# Reading the interface of a minibinder against an SRPBCC domain protein

The starting design is a 77-residue helical minibinder that sits against a helix near the C-terminus of its target, an SRPBCC domain-containing protein from Actinomycetes.

Target sequence: MIEIGSRARTLPAPPAVVWDSLVEPRRPGTRPWLHLLADEVDPRVLAAEKPGQVTWSSLWPSRPDDRIHFALTASPDGGTLLRFTLLTPGEAPDQSKTGHLRRRLNQLLFADLRFSYGQ

Starting design: SEEDEEEGEGDGLSFEEFELFLENLSERGDFDESDVEQAQKMVEELAPAANYSKEEQKVLASMIKAMRAEVRAREAQ

Predicted starting complex, target first:
């Protein structure tokens, strides 16, 4: 697997809470946050180790073999430092495509998911 | 344009990322007064972290004002 993009930001929830959100992103009774575009698909959870790691299948039908890896560590303020890493078994896309994929994950994780925690 | 700062070393969201978040939240319409207050707090925290321009902050403030007006109109019914 080749790394094609990575970004980390803090979230205002403990690692176990963030982990639960990533493993069951559409859990009933929680604020919906996984707002996918019309050309995106729900991920499957391919691997998970609570509370530190989750691996999703690709959101993008045009890149079905890509993976999204999440690393979660506690931050000093009681929140979580969440790092996503885009991985591909094939050739990396060009930089314009890579930038698009990173921005989509930024919006989902660091805006929509962040907002779901009610801070 | 846009190719810088996609590395995201700071904790901020770009203006375009946050503007899109607010557009989507507004379009879905499933927000109440506390959601508007949280969105306002997020703008106040994120604007300095990501160095939003004065024009960008004005756009976000206008969007939040419109959302607040919508919530209050719903609650007046």
């Amino acid at each position: 697997m080749i790394e094609i993009g990575s970004r980390a930001r803090t979230l205002p929830a403990p690692p176990a809470v963030v982990w639960d959100s990533l493993v069951e992103p559409r859990r009933p009774g929680t604020r919906p946050w996984l707002h996918l575009l019309a050309d995106e698909v729900d991920p499957r959870v391919l691997a998970a180790e609570k509370p530190g790691q989750v691996t999703w299948s690709s959101l993008w039908p045009s890149r079905p073999d890509d993976r999204i890896h999440f690393a979660l560590t506690a931050s000093p303020d009681g929140g979580t430092l969440l790092r996503f890493t885009l991985l591909t078994p094939g050739e990396a896309p060009d930089q314009s495509k890579t930038g698009h994929l990173r921005r989509r994950l930024n919006q989902l994780l660091f805006a929509d998911l962040r907002f779901s925690y009610g801070q | 344009s846009e190719e810088d700062e996609e590395e995201g070393e700071g904790d901020g969201l770009s203006f375009e990322e946050f503007e899109l978040f607010l557009e989507n939240l507004s379009e879905r319409g499933d927000f109440d007064e506390s959601d508007v207050e949280q969105a306002q707090k997020m703008v106040e925290e994120l604007a300095p972290a990501a160095n939003y321009s004065k024009e960008e902050q004005k756009v976000l403030a206008s969007m939040i004002k419109a959302m607040r007006a919508e919530v209050r109109a719903r609650e007046a019914q």

The binder's L13, F21, L25 and M42 cover a hydrophobic patch formed by the target's F110, A111 and F115. Around it, binder D35 and E45 form salt bridges with target R31 and R114, respectively.

All structures and binding changes here are computed, not measured. Each mutant is made from, and compared with, the best design so far, called the parent.

## E16S/Q38T

With E16S/Q38T, predicted association with the target improves greatly. In helix 2, T38 stays against target F115 and G118, trading the glutamine's hydrogen bond to the F115 backbone for one to R31. Position 16 has no steady contact before or after, but the pose shifts, so neither substitution can take sole credit. This mutant becomes the parent.

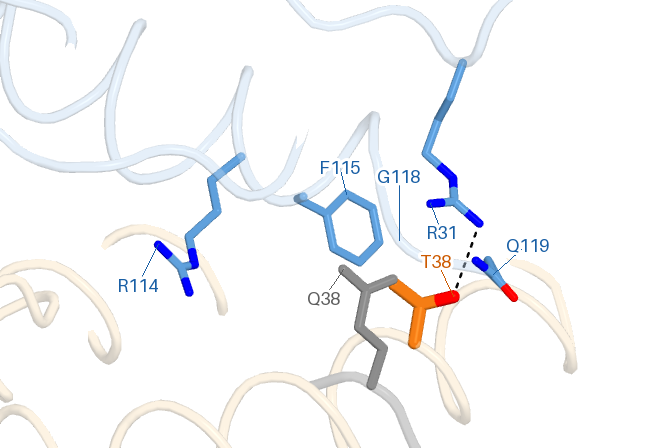
Q38T, with the old side chain gray, the new one orange, and target residues including R31, F115 and G118 blue. Here and below, any dashes link polar atoms that lie close in one sampled model; the text follows the consensus of the predictions, so the two can differ.

## L13E/E17Y

The predicted verdict on L13E/E17Y is a severely impaired binder. The mutant cannot be placed reliably, so any explanation is inferred from the parent. Glutamate would bring charge to target F110 and A111, while tyrosine would forfeit E17's salt bridges to target R7 and R9.

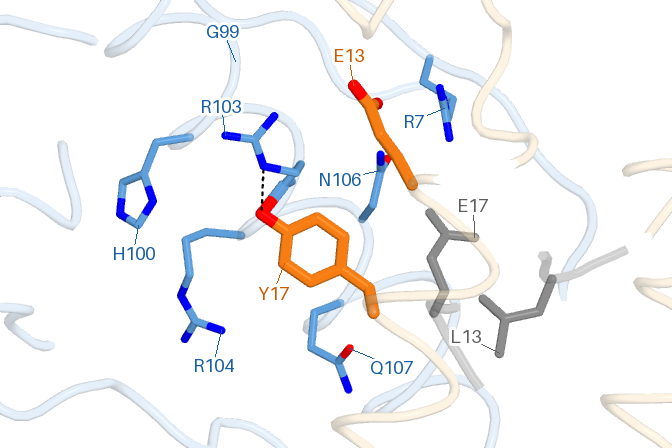
L13E/E17Y, with target residues including R7, N106 and Q107.

## L25F

The modelled affinity of L25F falls far below the parent's. Both side chains reach target F115 from helix 1, but the pose shifts and binder E17 loses its salt bridges. The larger ring may fit only by displacing the binder.

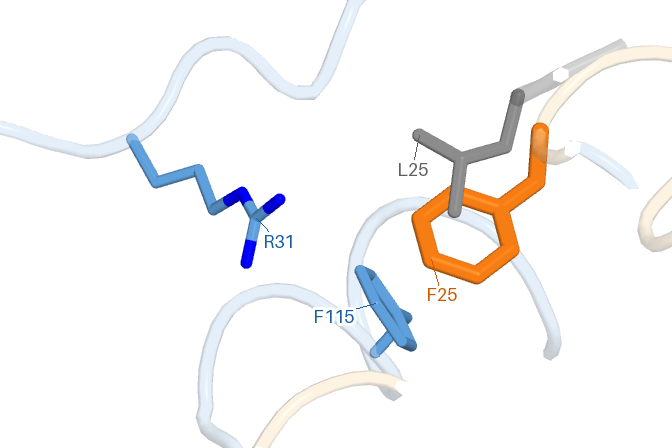
L25F beside target R31 and F115.

## D11Q/L13W/L25M

The computed outcome of D11Q/L13W/L25M is a large loss of engagement. W13 reaches target R114 and hydrogen-bonds to the F110 backbone, and M25 still meets F115. However, Q11 lets go of target T10, and helix 1 loses contacts with R7 and Q107. Tryptophan's bulk could be responsible, though it is not tested alone.

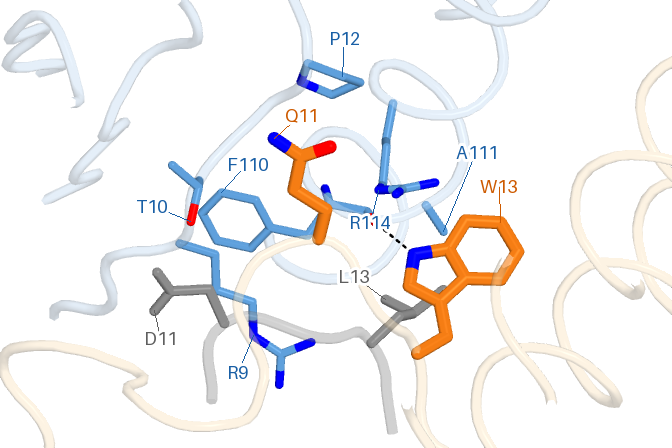
D11Q and L13W, with target residues including T10, F110 and R114.

## R28L

With R28L, predicted association deteriorates sharply, and no dependable pose emerges. In the parent, R28 of helix 1 lies against target H35 and hydrogen-bonds to it. Leucine is shorter and cannot make that bond, which probably accounts for the loss.

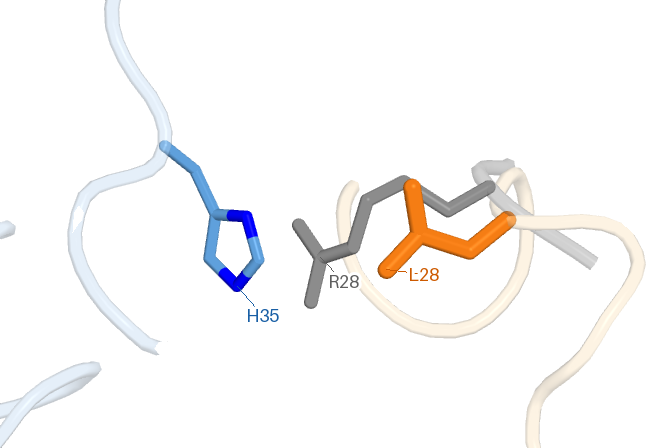
R28L laid onto the parent's pose, beside target H35.

## F21E

F21E is predicted to be a much poorer binder, and its placement is uncertain. The parent's F21, in helix 1, rests on target A111, D112 and F115. Glutamate would remove that hydrophobic cover and put a negative charge beside D112, both likely to be costly.

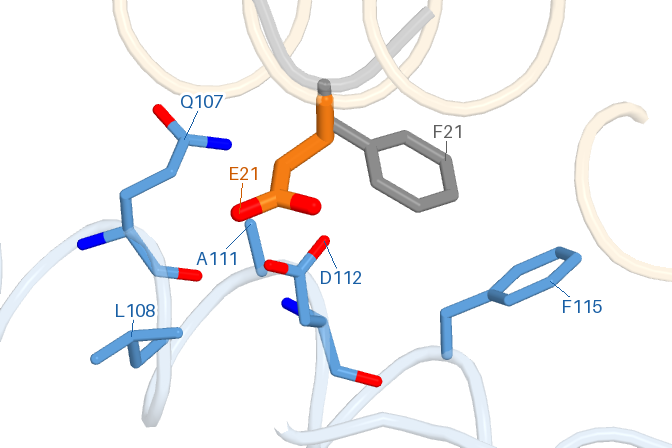
F21E laid onto the parent's pose, near target A111, D112 and F115.

## A49E

The predicted affinity of A49E exceeds the parent's. Alanine makes no steady contact from this helix 2 position, whereas glutamate reaches target R9 in a salt bridge. That pairing plausibly outweighs the contacts lost as the pose shifts, including binder E17's bridge to target R7. A49E is carried forward.

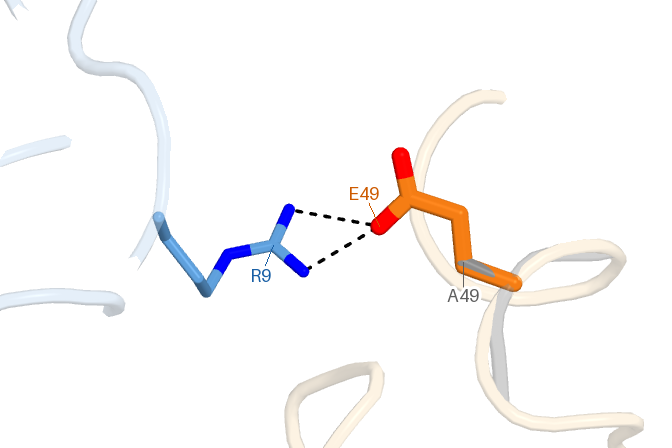
A49E beside target R9, with the old binder laid onto the new pose.

## E6W/E17Q/F21M

E6W/E17Q/F21M brings a large loss in computed engagement. W6 gains contact with target R7, R102 and N106, and Q17 retains the glutamate's partners. M21, however, no longer touches target D112, and binder M42 leaves target A111. Losing the aromatic ring may outweigh the gains, but the substitutions cannot be separated.

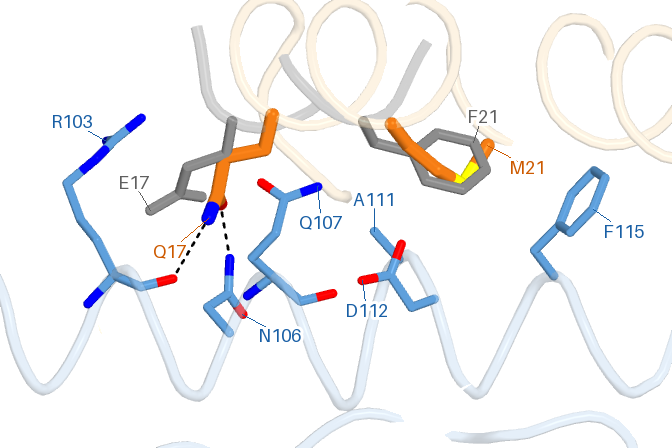
E17Q and F21M, with target residues including N106, A111 and F115.

## E6D

With E6D, predicted association seems to hold. The substitution shortens an acidic loop residue, and neither version contacts the target steadily. The parent is kept.

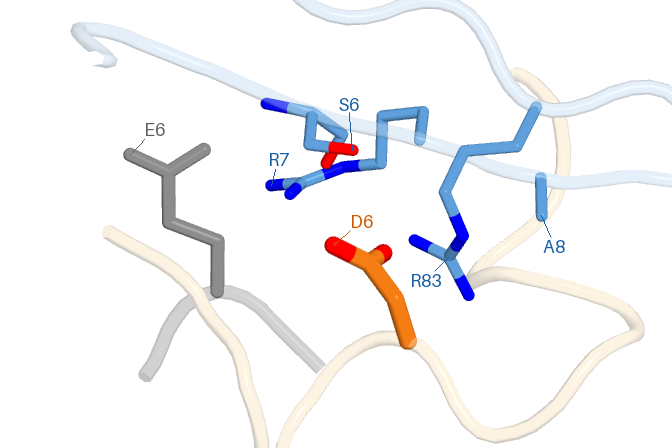
E6D near target S6, R7, A8 and R83, with the old binder laid onto the new pose.

## E49R

The computed verdict on E49R is an impaired binder. Reversing the charge removes the salt bridge to target R9 and places arginine near target R114. With alanine also faring worse than glutamate, this arginine-rich corner appears to prefer an acid.

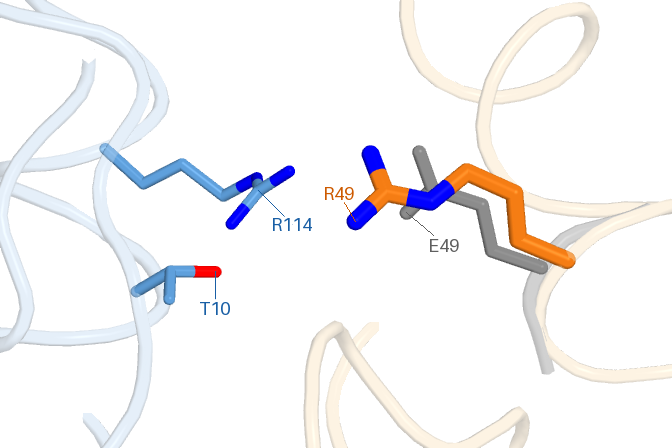
E49R near target T10 and R114, with the old binder laid onto the new pose.

## E2L/L13W/E17T

The expected affinity of E2L/L13W/E17T trails the parent's by a wide margin. Position 2 stays out of contact, and W13 still covers target F110 and A111. T17 only grazes Q107, giving up contact with target R103 and the hydrogen bond to N106. Threonine may be too short, although L13W has now appeared in two poor mutants.

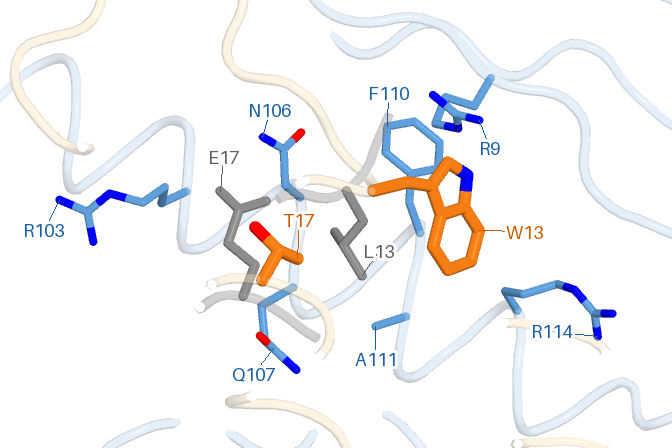
L13W and E17T, with target residues including N106, Q107 and F110.

## L20E/N24R/L46D

L20E/N24R/L46D improves modelled engagement. Two leucines that scarcely reach the target become acids: E20 in helix 1 pairs with target R103 and hydrogen-bonds to Q107, while D46 in helix 2 bridges R9 and R114. Binder R24 adds a hydrogen bond to the backbone of target H35, despite nearing the like charge of R104. Charge pairing probably helps, but the credit belongs to the set, which is carried forward.

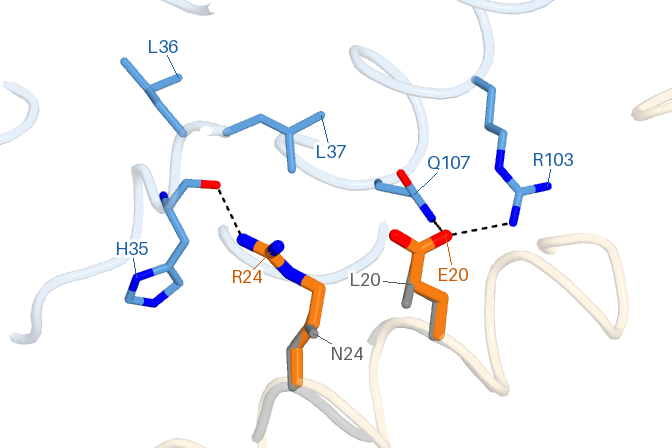
L20E and N24R, with target residues including H35, R103 and Q107.

## S16Q/K41H

With S16Q/K41H, predicted association is about unchanged. Q16 leans on target R103 where serine hydrogen-bonds, and H41 retains only a glancing contact with target Q119. Binder E17's added contacts may compensate. The parent stays.

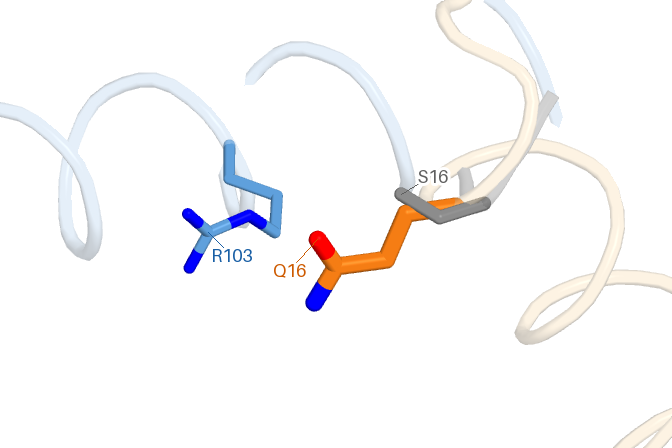
S16Q beside target R103.

## K65A

K65A is predicted to be an equivalent binder. This helix 3 position makes no steady target contact as either residue, and the substitution is not kept.

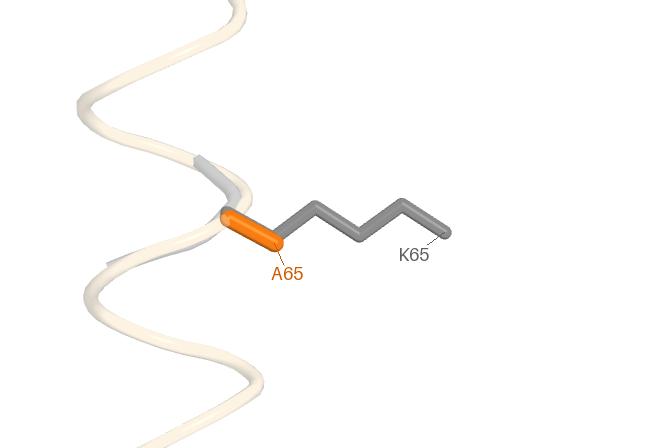
K65A, with no target residue close enough to draw.

## R28M/D35I

The computed affinity of R28M/D35I lies far below the parent's. M28 loses target H35, and I35 in helix 2 keeps contact with F115 but cannot form the salt bridge to R31. Given R28L, the change at position 28 might suffice, so the cost of D35I remains unclear.

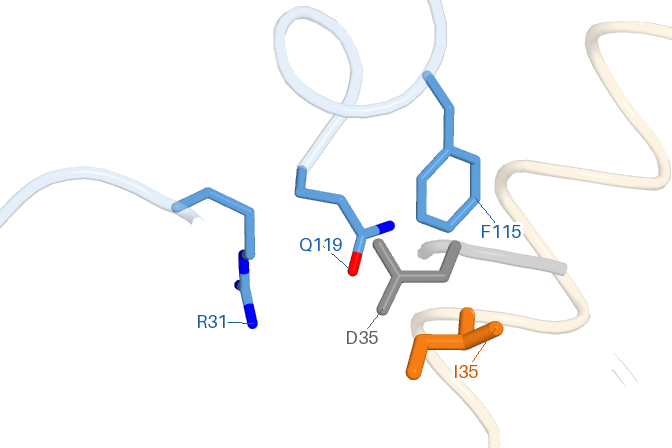
D35I with target R31, F115 and Q119.

## F21L/T38V

The outcome of F21L/T38V is a large predicted loss. L21 still meets target A111 and F115 but, like methionine, misses D112. V38 preserves threonine's contacts with target F115 and G118, while the pose shifts and the binder's loop loses backbone hydrogen bonds to R7. The missing ring is the likelier cause, though valine may contribute.

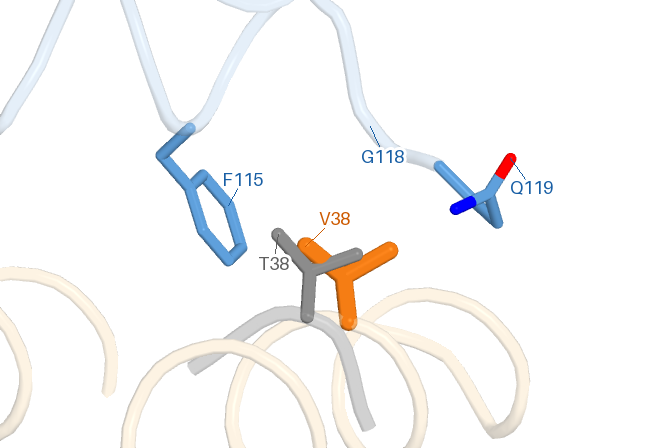
T38V with target F115, G118 and Q119.

## F21P/R24E/T38Y

With F21P/R24E/T38Y, modelled association deteriorates greatly, leaving no trustworthy pose to inspect. Proline removes the ring and may distort helix 1, E24 cannot donate arginine's hydrogen bond to target H35, and Y38 may crowd target F115 and G118. Any of these could matter.

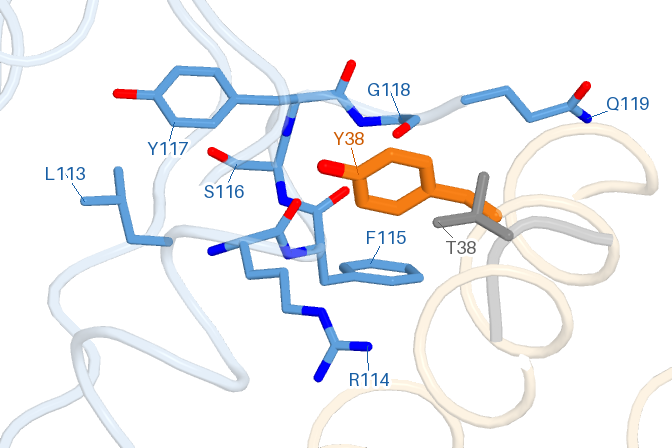
T38Y laid onto the parent's pose, beside target residues L113 through Q119.

## E45Y

The predicted verdict on E45Y is a roughly equivalent binder. Tyrosine in helix 2 merely brushes target R114, losing the salt bridge, perhaps tolerably because binder D46 also pairs with that arginine. The parent is retained.

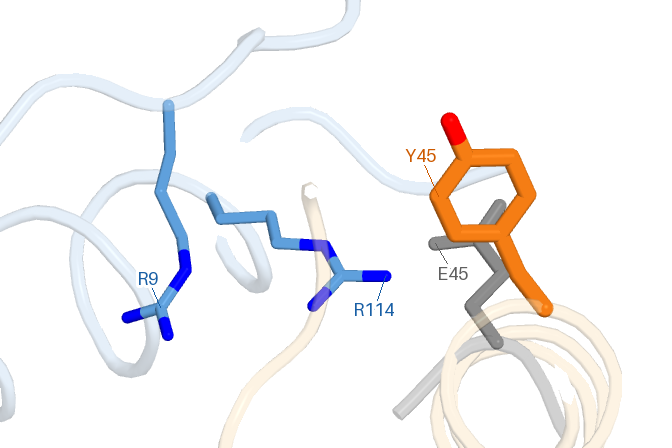
E45Y with target R9 and R114.

## The final design: E16S/L20E/N24R/Q38T/L46D/A49E

The best design is the parent established by L20E/N24R/L46D. It is predicted to bind far better than the start, with a confidently modelled interface.

Final sequence: SEEDEEEGEGDGLSFSEFEEFLERLSERGDFDESDVETAQKMVEEDAPEANYSKEEQKVLASMIKAMRAEVRAREAQ

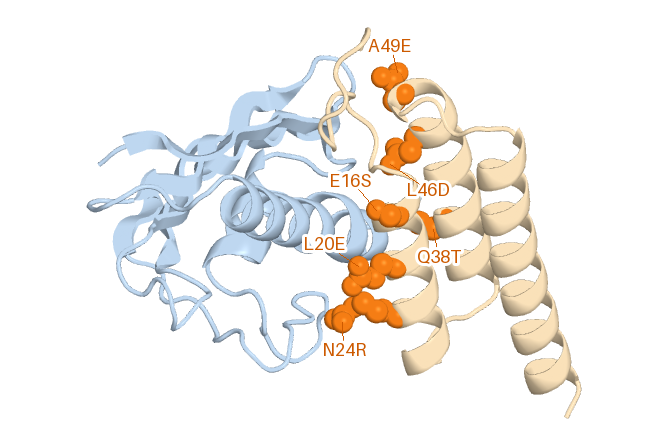
The final complex, with the target pale blue, the binder pale orange, and side chains that differ from the start as orange spheres.

## What this target wants from a binder

The predictions favor a closely fitted hydrophobic center, with binder L13, F21, L25 and M42 covering target F110, A111 and F115, and a small T38 alongside. Every mutant that replaces F21 or L13 fares much worse, although only F21E is tested alone. L25F suggests that extra bulk is unwelcome.

Around that center, they favor acids facing the target's arginines: binder E20 at R103, D35 at R31, and D46 at R9 and R114. E49 helps when introduced, though its bridge to R9 is absent from the final interface. Polar side chains with enough reach also appear valuable, especially binder R28 at target H35 and, less certainly, E17 at N106.

Binder positions 6, 16, 41, 45 and 65 each tolerate at least one substitution. The predictions argue against putting charge in the hydrophobic center, shrinking F21, enlarging L25 to an aromatic ring, making position 28 hydrophobic, or placing a positive charge at position 49.